Sequence changes in a minibinder designed against PhnB

The starting design is a 91-residue minibinder that lays a short strand alongside a strand of the PhnB protein from Actinomycetes and rests a helix on the neighbouring side chains. All structures and outcomes described here come from computation, not experiment.

Target sequence: MEFVTELIPRLVVADGAAAVAFYQRALGASEGKRYTDDDGRIVHTELTIGSSRIHLKDEDGGDRAPTSLGGTPVIMHLGVTDADLAAKALVDAGASVVFPVSDHGYGMKDGRFADPYGHLWIVSEPIVES

Starting binder sequence: SPPPKVIRIPSKLVALIDDVNADQSGLDAKIEAIAAETMKAVAEAAKPGDTQAELNEDLMSLGMVLAQNYFKDPKVAAKLHKRLEEEVRKQ

Folding the sequences together gives this model.
Amino acid sequence: MEFVTELIPRLVVADGAAAVAFYQRALGASEGKRYTDDDGRIVHTELTIGSSRIHLKDEDGGDRAPTSLGGTPVIMHLGVTDADLAAKALVDAGASVVFPVSDHGYGMKDGRFADPYGHLWIVSEPIVES
Amino acid sequence: SPPPKVIRIPSKLVALIDDVNADQSGLDAKIEAIAAETMKAVAEAAKPGDTQAELNEDLMSLGMVLAQNYFKDPKVAAKLHKRLEEEVRKQ
């Protein structure tokens, strides 16, 4: 019996409102209740992406964005139905290409992207034999 | 579709939590003040047509967000949680 019931990454960004809008455009995210401070910075919000969820907040003195840290060791993996369309959605919304979508020879069609907030994403589609 | 509900955490509420993080003397009174400001923040975010069940959910959710983001001592955050539960039960 599994004692972990859910794993939810908490993404820290330098501009929370803009990042939410980006994830909505790029990944079809839907936002739950947004909790802000008096300056409108996001203290906590939740984004649903497909069947998964992430949490998101603005950076503060203790929690720093990848753009402030100069990188991140985490790469989020997105299982998608169409990697070319997902890549286009990401780039159209403002992501940059780290590796273009292609069949890399291991049964998946995937590519890697950096979003404007410094987070990293792989889009991955299984190669289906016809 | 309507924009998501936004619950603002006022600087006054954060200041009350910062105070209890630094000094737990008079803890019960400090928790009451924090709970009152928490309820006020939920009331300010309320929209026409919100049910009491939705307002109660917002209160408990805000309490959890405060505990996770502003409280340094989980035992103090737990006292706020219990106080908010008591308020919900009165509803």

Binder Lys5, Ile7 and Ile9 form backbone hydrogen bonds along target Arg34 and Thr36, while binder Arg8 and Ser11 engage target Asp38. On the binder's third helix, Asp58 pairs with target Lys33, and Leu62, Val65, Asn69 and Tyr70 cover a patch formed by target Tyr35, Val43 and His44. Each trial is made from, and compared with, the best design so far, called the baseline.

In trial 1, the I9V variant's predicted hold on the target is looser than the baseline's. Binder Ile9, in the loop after the strand, rests against target Val43. Valine keeps the backbone hydrogen bond to target Thr36 but loses that packing, probably because it is one carbon shorter. Ile9 is retained.

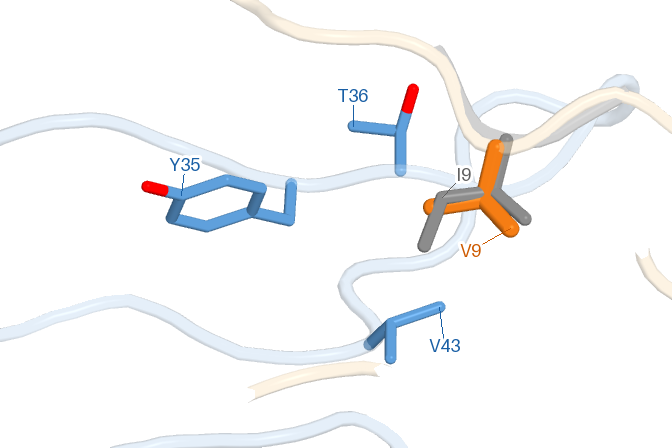
I9V is shown with the old side chain in gray, the new one in orange, and target Tyr35, Thr36 and Val43 in blue. Throughout, dashed lines are the polar contacts of just the one model drawn; some don't hold up in repeat predictions, and the text doesn't count them.

Trial 2 alters the binder by I7Y and S11R, which loosens its modelled grip. In the baseline, binder Ile7 lies against target Tyr35, and Ser11, in the first helix, hydrogen-bonds to target Asp38. The variant cannot be placed reliably on the target. Either larger side chain might crowd the paired strands, and both changes are dropped.

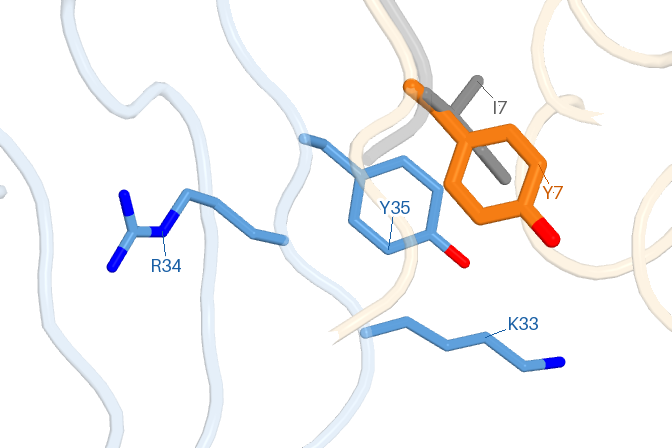
I7Y is shown with target Lys33, Arg34 and Tyr35.

For S61Y in trial 3, computed affinity is similar to the baseline's. Ser61, on the binder's third helix, only grazes target Lys33 and Tyr35, whereas tyrosine lies against target Tyr35 and His44 and hydrogen-bonds to the latter. Packing around target Lys33 also increases. The added contacts bring no evident benefit, and serine stays.

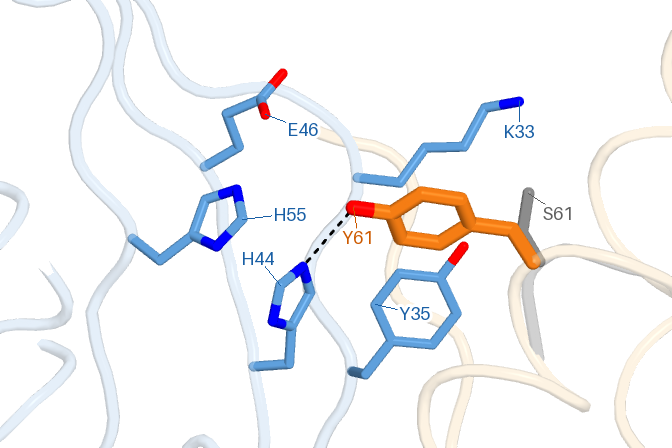
S61Y is shown with target Lys33, Tyr35, His44, Glu46 and His55.

The prediction in trial 4 is that S11Y with N69D greatly weakens binding. Binder Ser11 ordinarily hydrogen-bonds to target Asp38, while binder Asn69 hydrogen-bonds to target Arg10 and touches Val43. No dependable bound arrangement emerges for the variant. A bulky ring at position 11 or a charge beside the nonpolar valine could be responsible, and neither change is kept.

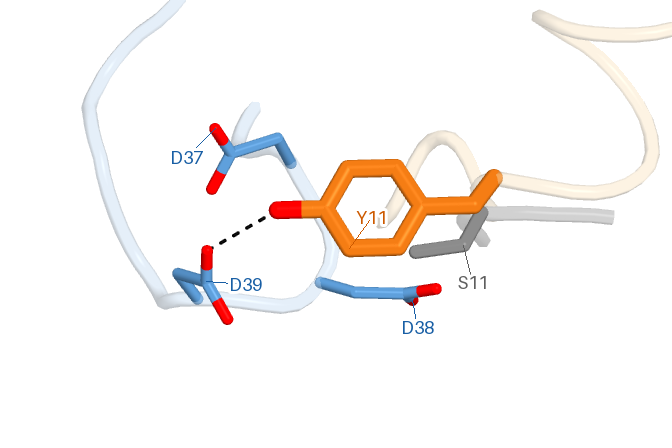
S11Y is shown with target Asp37, Asp38 and Asp39.

Judged against the baseline, the Y70W variant of trial 5 has a looser predicted hold. Tryptophan meets target Val43 from the third helix as tyrosine does, but neighbouring binder Asn69 loses its own contact with that valine. The larger ring may disturb the local fit, and Tyr70 remains.

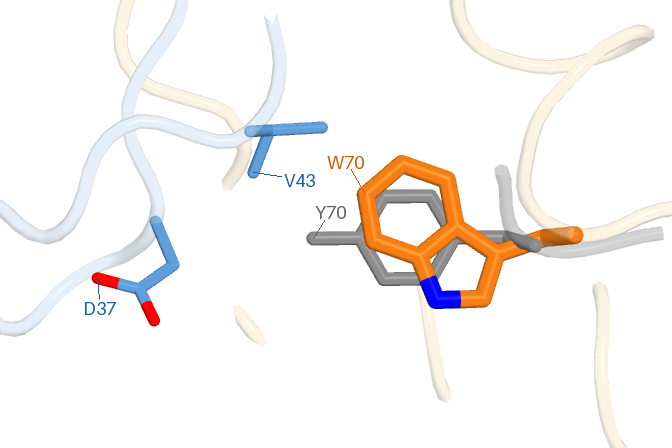
Y70W is shown with target Asp37 and Val43.

Trial 6 introduces E57D and H81G, and the computed grip tightens. Glu57, on the binder's third helix, scarcely reaches target Lys33, whereas aspartate forms a salt bridge with it, perhaps because the shorter side chain positions the charge better. Binder position 81, in the fourth helix, has no consistent target contact before or after. Neither change is tested alone, and both enter the baseline.

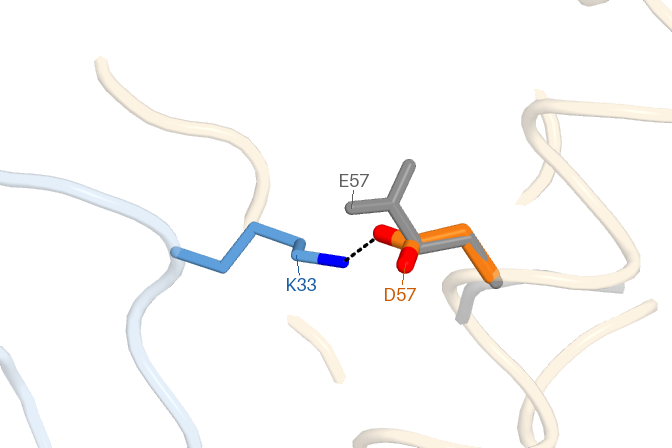
E57D is shown with target Lys33.

With I7E and L62H in trial 7, predicted affinity is far lower. Binder Ile7 and Leu62 both press on target Tyr35, from the strand and the third helix respectively. The variant has no trustworthy placement, plausibly because charged or polar groups make a poor cover for this aromatic ring. The pair is discarded.

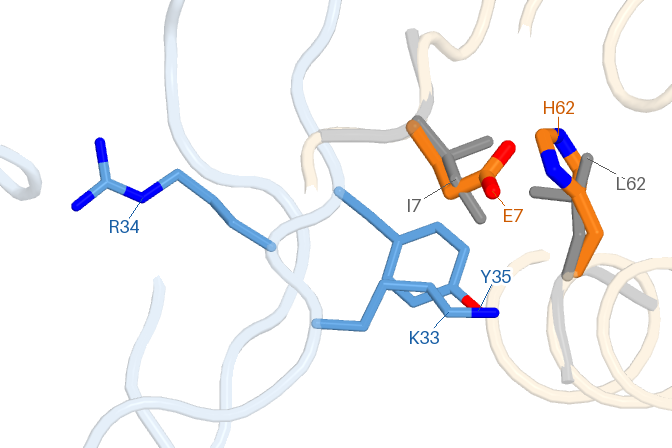
I7E and L62H are shown with target Lys33, Arg34 and Tyr35.

In trial 8, P10S is expected to leave binding about unchanged. Binder Pro10 sits in the loop between the strand and the first helix, and both it and serine only brush target Asp38. The proline ring appears dispensable, but the baseline stays as it is.

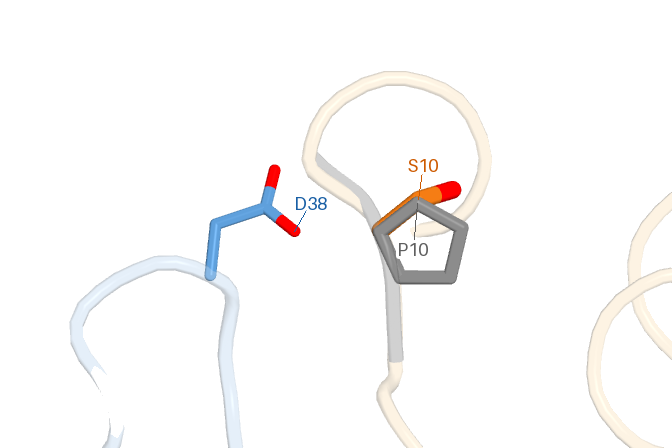
P10S is shown with target Asp38.

Trial 9 combines S61D and N69L, giving a firmer predicted hold than the baseline's. Binder Ser61, which in this baseline hydrogen-bonds to target Lys33, becomes an aspartate that forms a salt bridge with it. Binder Leu69 gives up the asparagine's hydrogen bond to target Arg10 but still meets target Val43, a natural partner for a nonpolar side chain.

Elsewhere, binder Ile9 shifts from target Val43 to Tyr35, binder Tyr70 loses its packing against target Val43, and binder Asp57 loses its salt bridge. Better matching of charge and of nonpolar surface may outweigh these losses, although the share of each change is unknown. Both are carried forward.

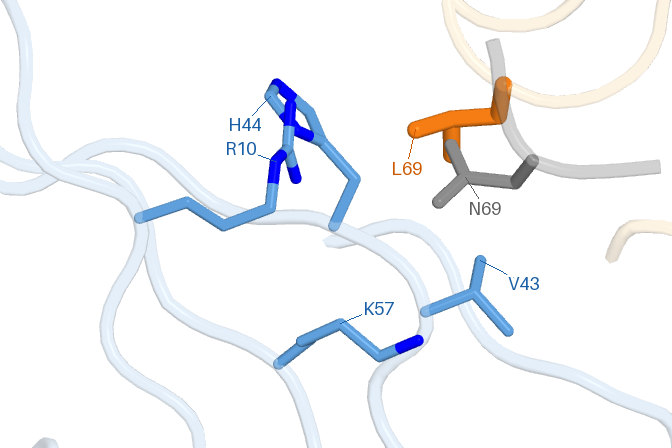
N69L is shown with target Arg10, Val43, His44 and Lys57.

The binder is altered by D18K and D61N in trial 10, and its modelled grip loosens. Binder position 18, in the first helix, makes no lasting target contact in either form. Neutral Asn61 loses the salt bridge to target Lys33, and binder Asp57 resumes its own. This suggests that the charge is more useful at position 61, though an indirect effect of D18K is possible. Neither change is adopted.

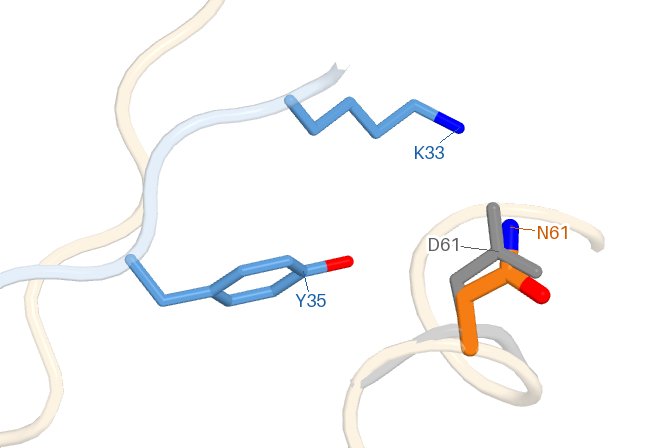
D61N is shown with target Lys33 and Tyr35.

For P10Y in trial 11, computed affinity is lower than the baseline's. Tyrosine, like proline, makes only marginal contact with target Asp38, but binder Arg8 loses its salt bridge to that residue. Since serine is tolerated here, the bulk of the new ring is a likelier cause than the removal of proline. The change is dropped.

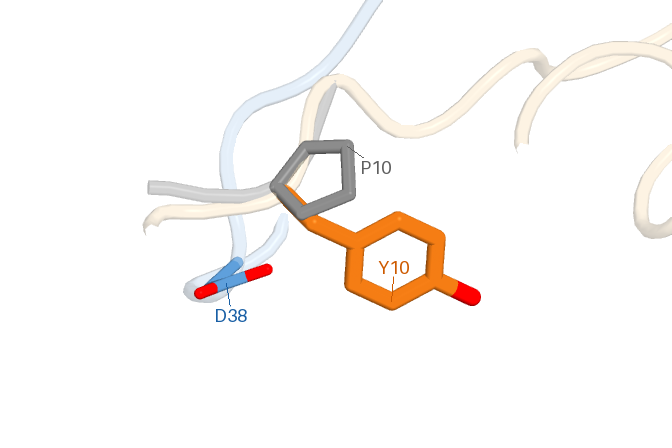
P10Y is shown with target Asp38.

Trial 12 applies P10S to the updated baseline, and binding is again predicted to be about the same. Either residue remains at the fringe of target Asp38, consistent with a loop position that contributes little directly. Binder Pro10 is kept.

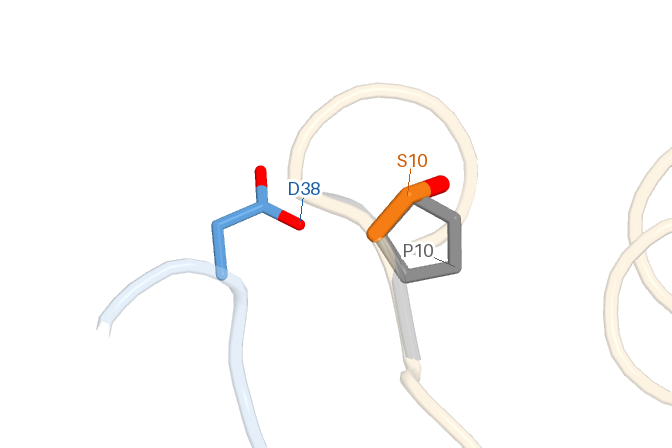
P10S is shown beside target Asp38.

In trial 13, the variant carrying S1L and K5I has a predicted hold neither firmer nor looser than the baseline's. The binder's first residue forms no stable contact either way. Binder Ile5 preserves the backbone hydrogen bond to target Arg34 and, along with binder Asp61, gains packing against target Lys33. Position 5 may matter mainly for its backbone, and the baseline is unchanged.

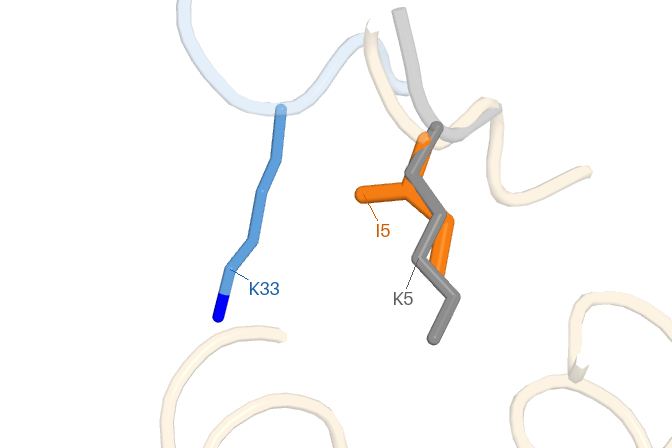
K5I is shown with target Lys33.

Trial 14 makes the changes K5Y and I7W, and the computed grip loosens greatly. Binder Lys5 and Ile7 normally pair with the target backbone at Arg34, with Ile7 also bonding to target Thr36 and resting on Tyr35. The variant's position on the target is too uncertain to describe. Large aromatic side chains may obstruct strand pairing, and both are set aside.

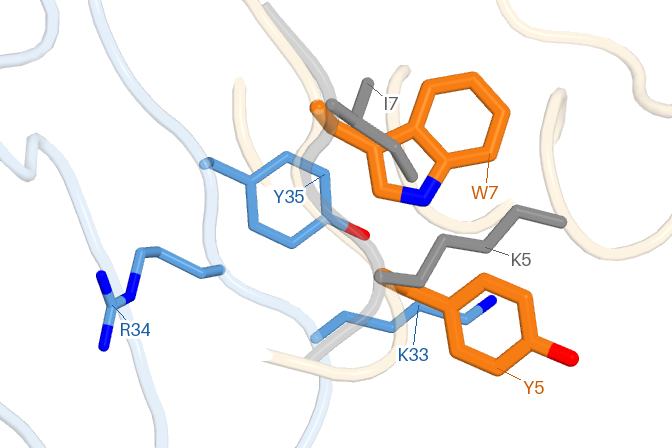
I7W and K5Y are shown with target Lys33, Arg34 and Tyr35.

With R8N and D61M in trial 15, predicted affinity is far lower. On the binder strand, Asn8 hydrogen-bonds to target Thr36 and Asp38 in place of arginine's salt bridge and packing with Asp38. Binder Met61 loses the salt bridge to target Lys33 and only skims target Tyr35, against which binder Ile9 also stops packing. Gains elsewhere, including a renewed bridge from binder Asp57 to target Lys33, do not compensate. Loss of the original charge pairs is a plausible cause, and neither change is kept.

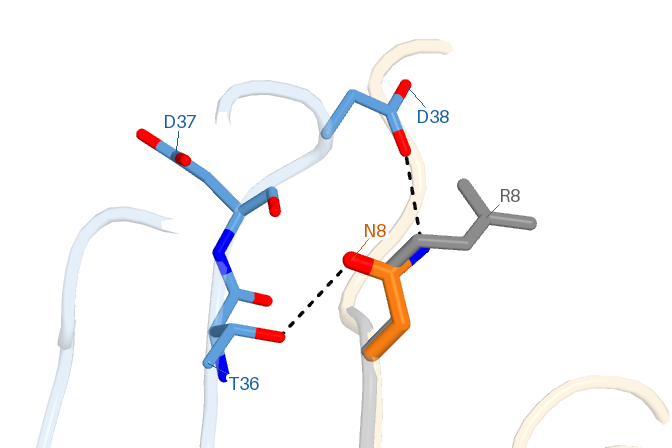
R8N is shown with target Thr36, Asp37 and Asp38.

The prediction in trial 16 is that M64E strengthens binding. Position 64 lies on the binder's third helix, but neither methionine nor the negatively charged glutamate touches the target consistently, so the contacts do not explain the gain. Glu64 joins the baseline.

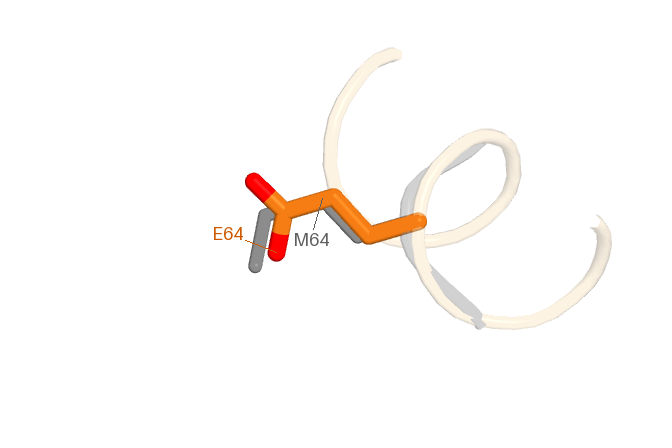
M64E is shown with no target residue near enough to be drawn.

Against this baseline, the I9S variant of trial 17 has a far looser predicted hold. Serine maintains the backbone hydrogen bond to target Thr36 but loses isoleucine's packing against target Tyr35. A new hydrogen bond from binder Gln68 to target Arg10 does not make up the difference. Together with I9V, this suggests that position 9 needs a nonpolar side chain with enough reach, and Ile9 stays.

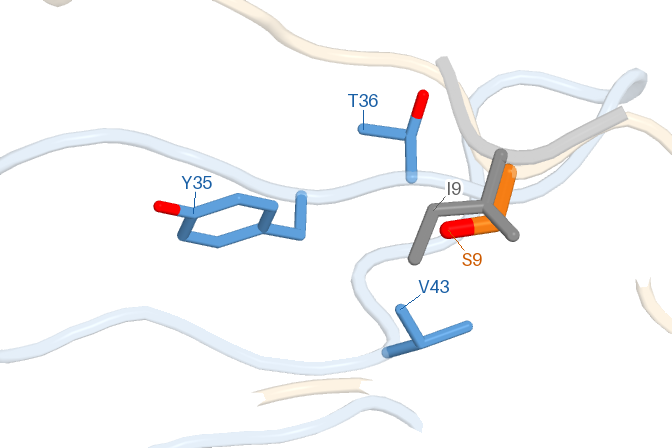
I9S is shown with target Tyr35, Thr36 and Val43.

Trial 18 alters the binder by R8H and P10Y, sharply loosening its modelled grip. In the baseline, binder Arg8 forms a salt bridge with target Asp38 while Pro10 hardly touches it. No reliable complex is obtained for the variant. Histidine, shorter and mostly neutral, is probably a poor substitute for arginine, but P10Y is already unfavorable alone in an earlier baseline. Both are rejected.

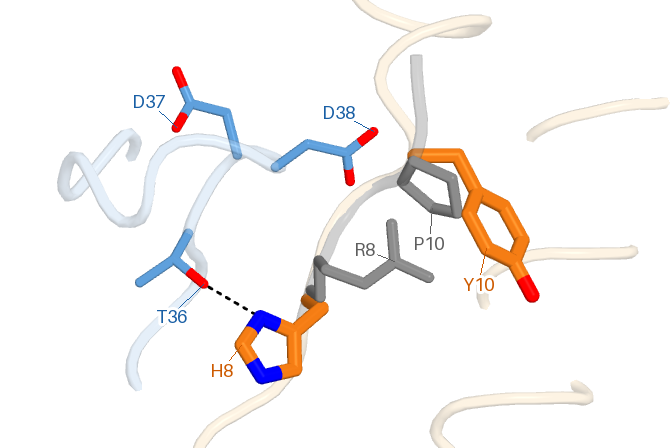
R8H and P10Y are shown with target Thr36, Asp37 and Asp38.

For P4A in trial 19, computed affinity is similar to the baseline's. Pro4, in the binder's opening loop, rests on target Glu31 and Arg34, whereas alanine lies against target Gly32 and forms a backbone hydrogen bond with it. Binder Pro3 takes over the former contacts, and binder Ser1 gains a hydrogen bond to target Gln24. The loop seems to exchange one arrangement for an equivalent one, and Pro4 is retained.

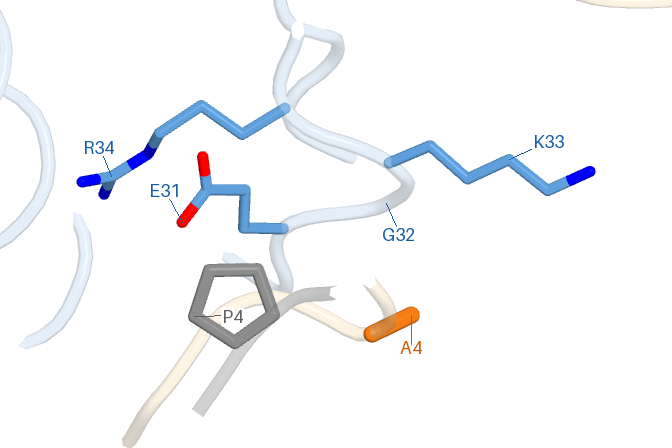
P4A is shown with target Glu31, Gly32, Lys33 and Arg34.

The best design overall carries E57D, S61D, M64E, N69L and H81G. It is predicted to bind far better than the starting design, and its interface is modelled with confidence.

Final binder sequence: SPPPKVIRIPSKLVALIDDVNADQSGLDAKIEAIAAETMKAVAEAAKPGDTQAELNDDLMDLGEVLAQLYFKDPKVAAKLGKRLEEEVRKQ

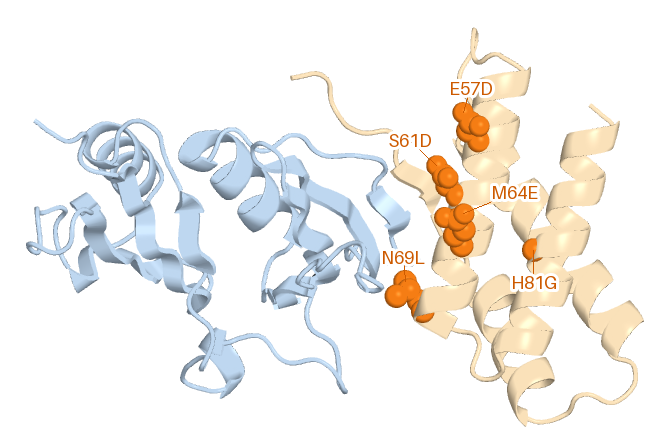
The final complex is shown with the target in pale blue, the binder in pale orange, and side chains that differ from the start as orange spheres.

The predictions favor a binder that pairs its backbone at positions 5, 7 and 9 with target Arg34 and Thr36 and covers the adjacent patch with aliphatic side chains. Binder Ile7, Ile9, Leu62 and Val65 gather around target Tyr35, with Val65 also reaching target His44 and Leu69 meeting target Val43. Polar partners flank this core: binder Arg8 and the small Ser11 for target Asp38, and acidic binder Asp58 and Asp61 for target Lys33. Glutamate is also favored at binder position 64, without a direct contact to account for it, while positions 1, 4 and 5 allow some variation.

The predictions most clearly disfavor a shorter or polar side chain at binder position 9, tyrosine at 10 and tryptophan at 70. On the evidence of combined changes only, they also argue against aromatic or acidic residues at 7, bulky ones at 11, histidine at 62, aspartate at 69, and removal of the charges at 8 and 61.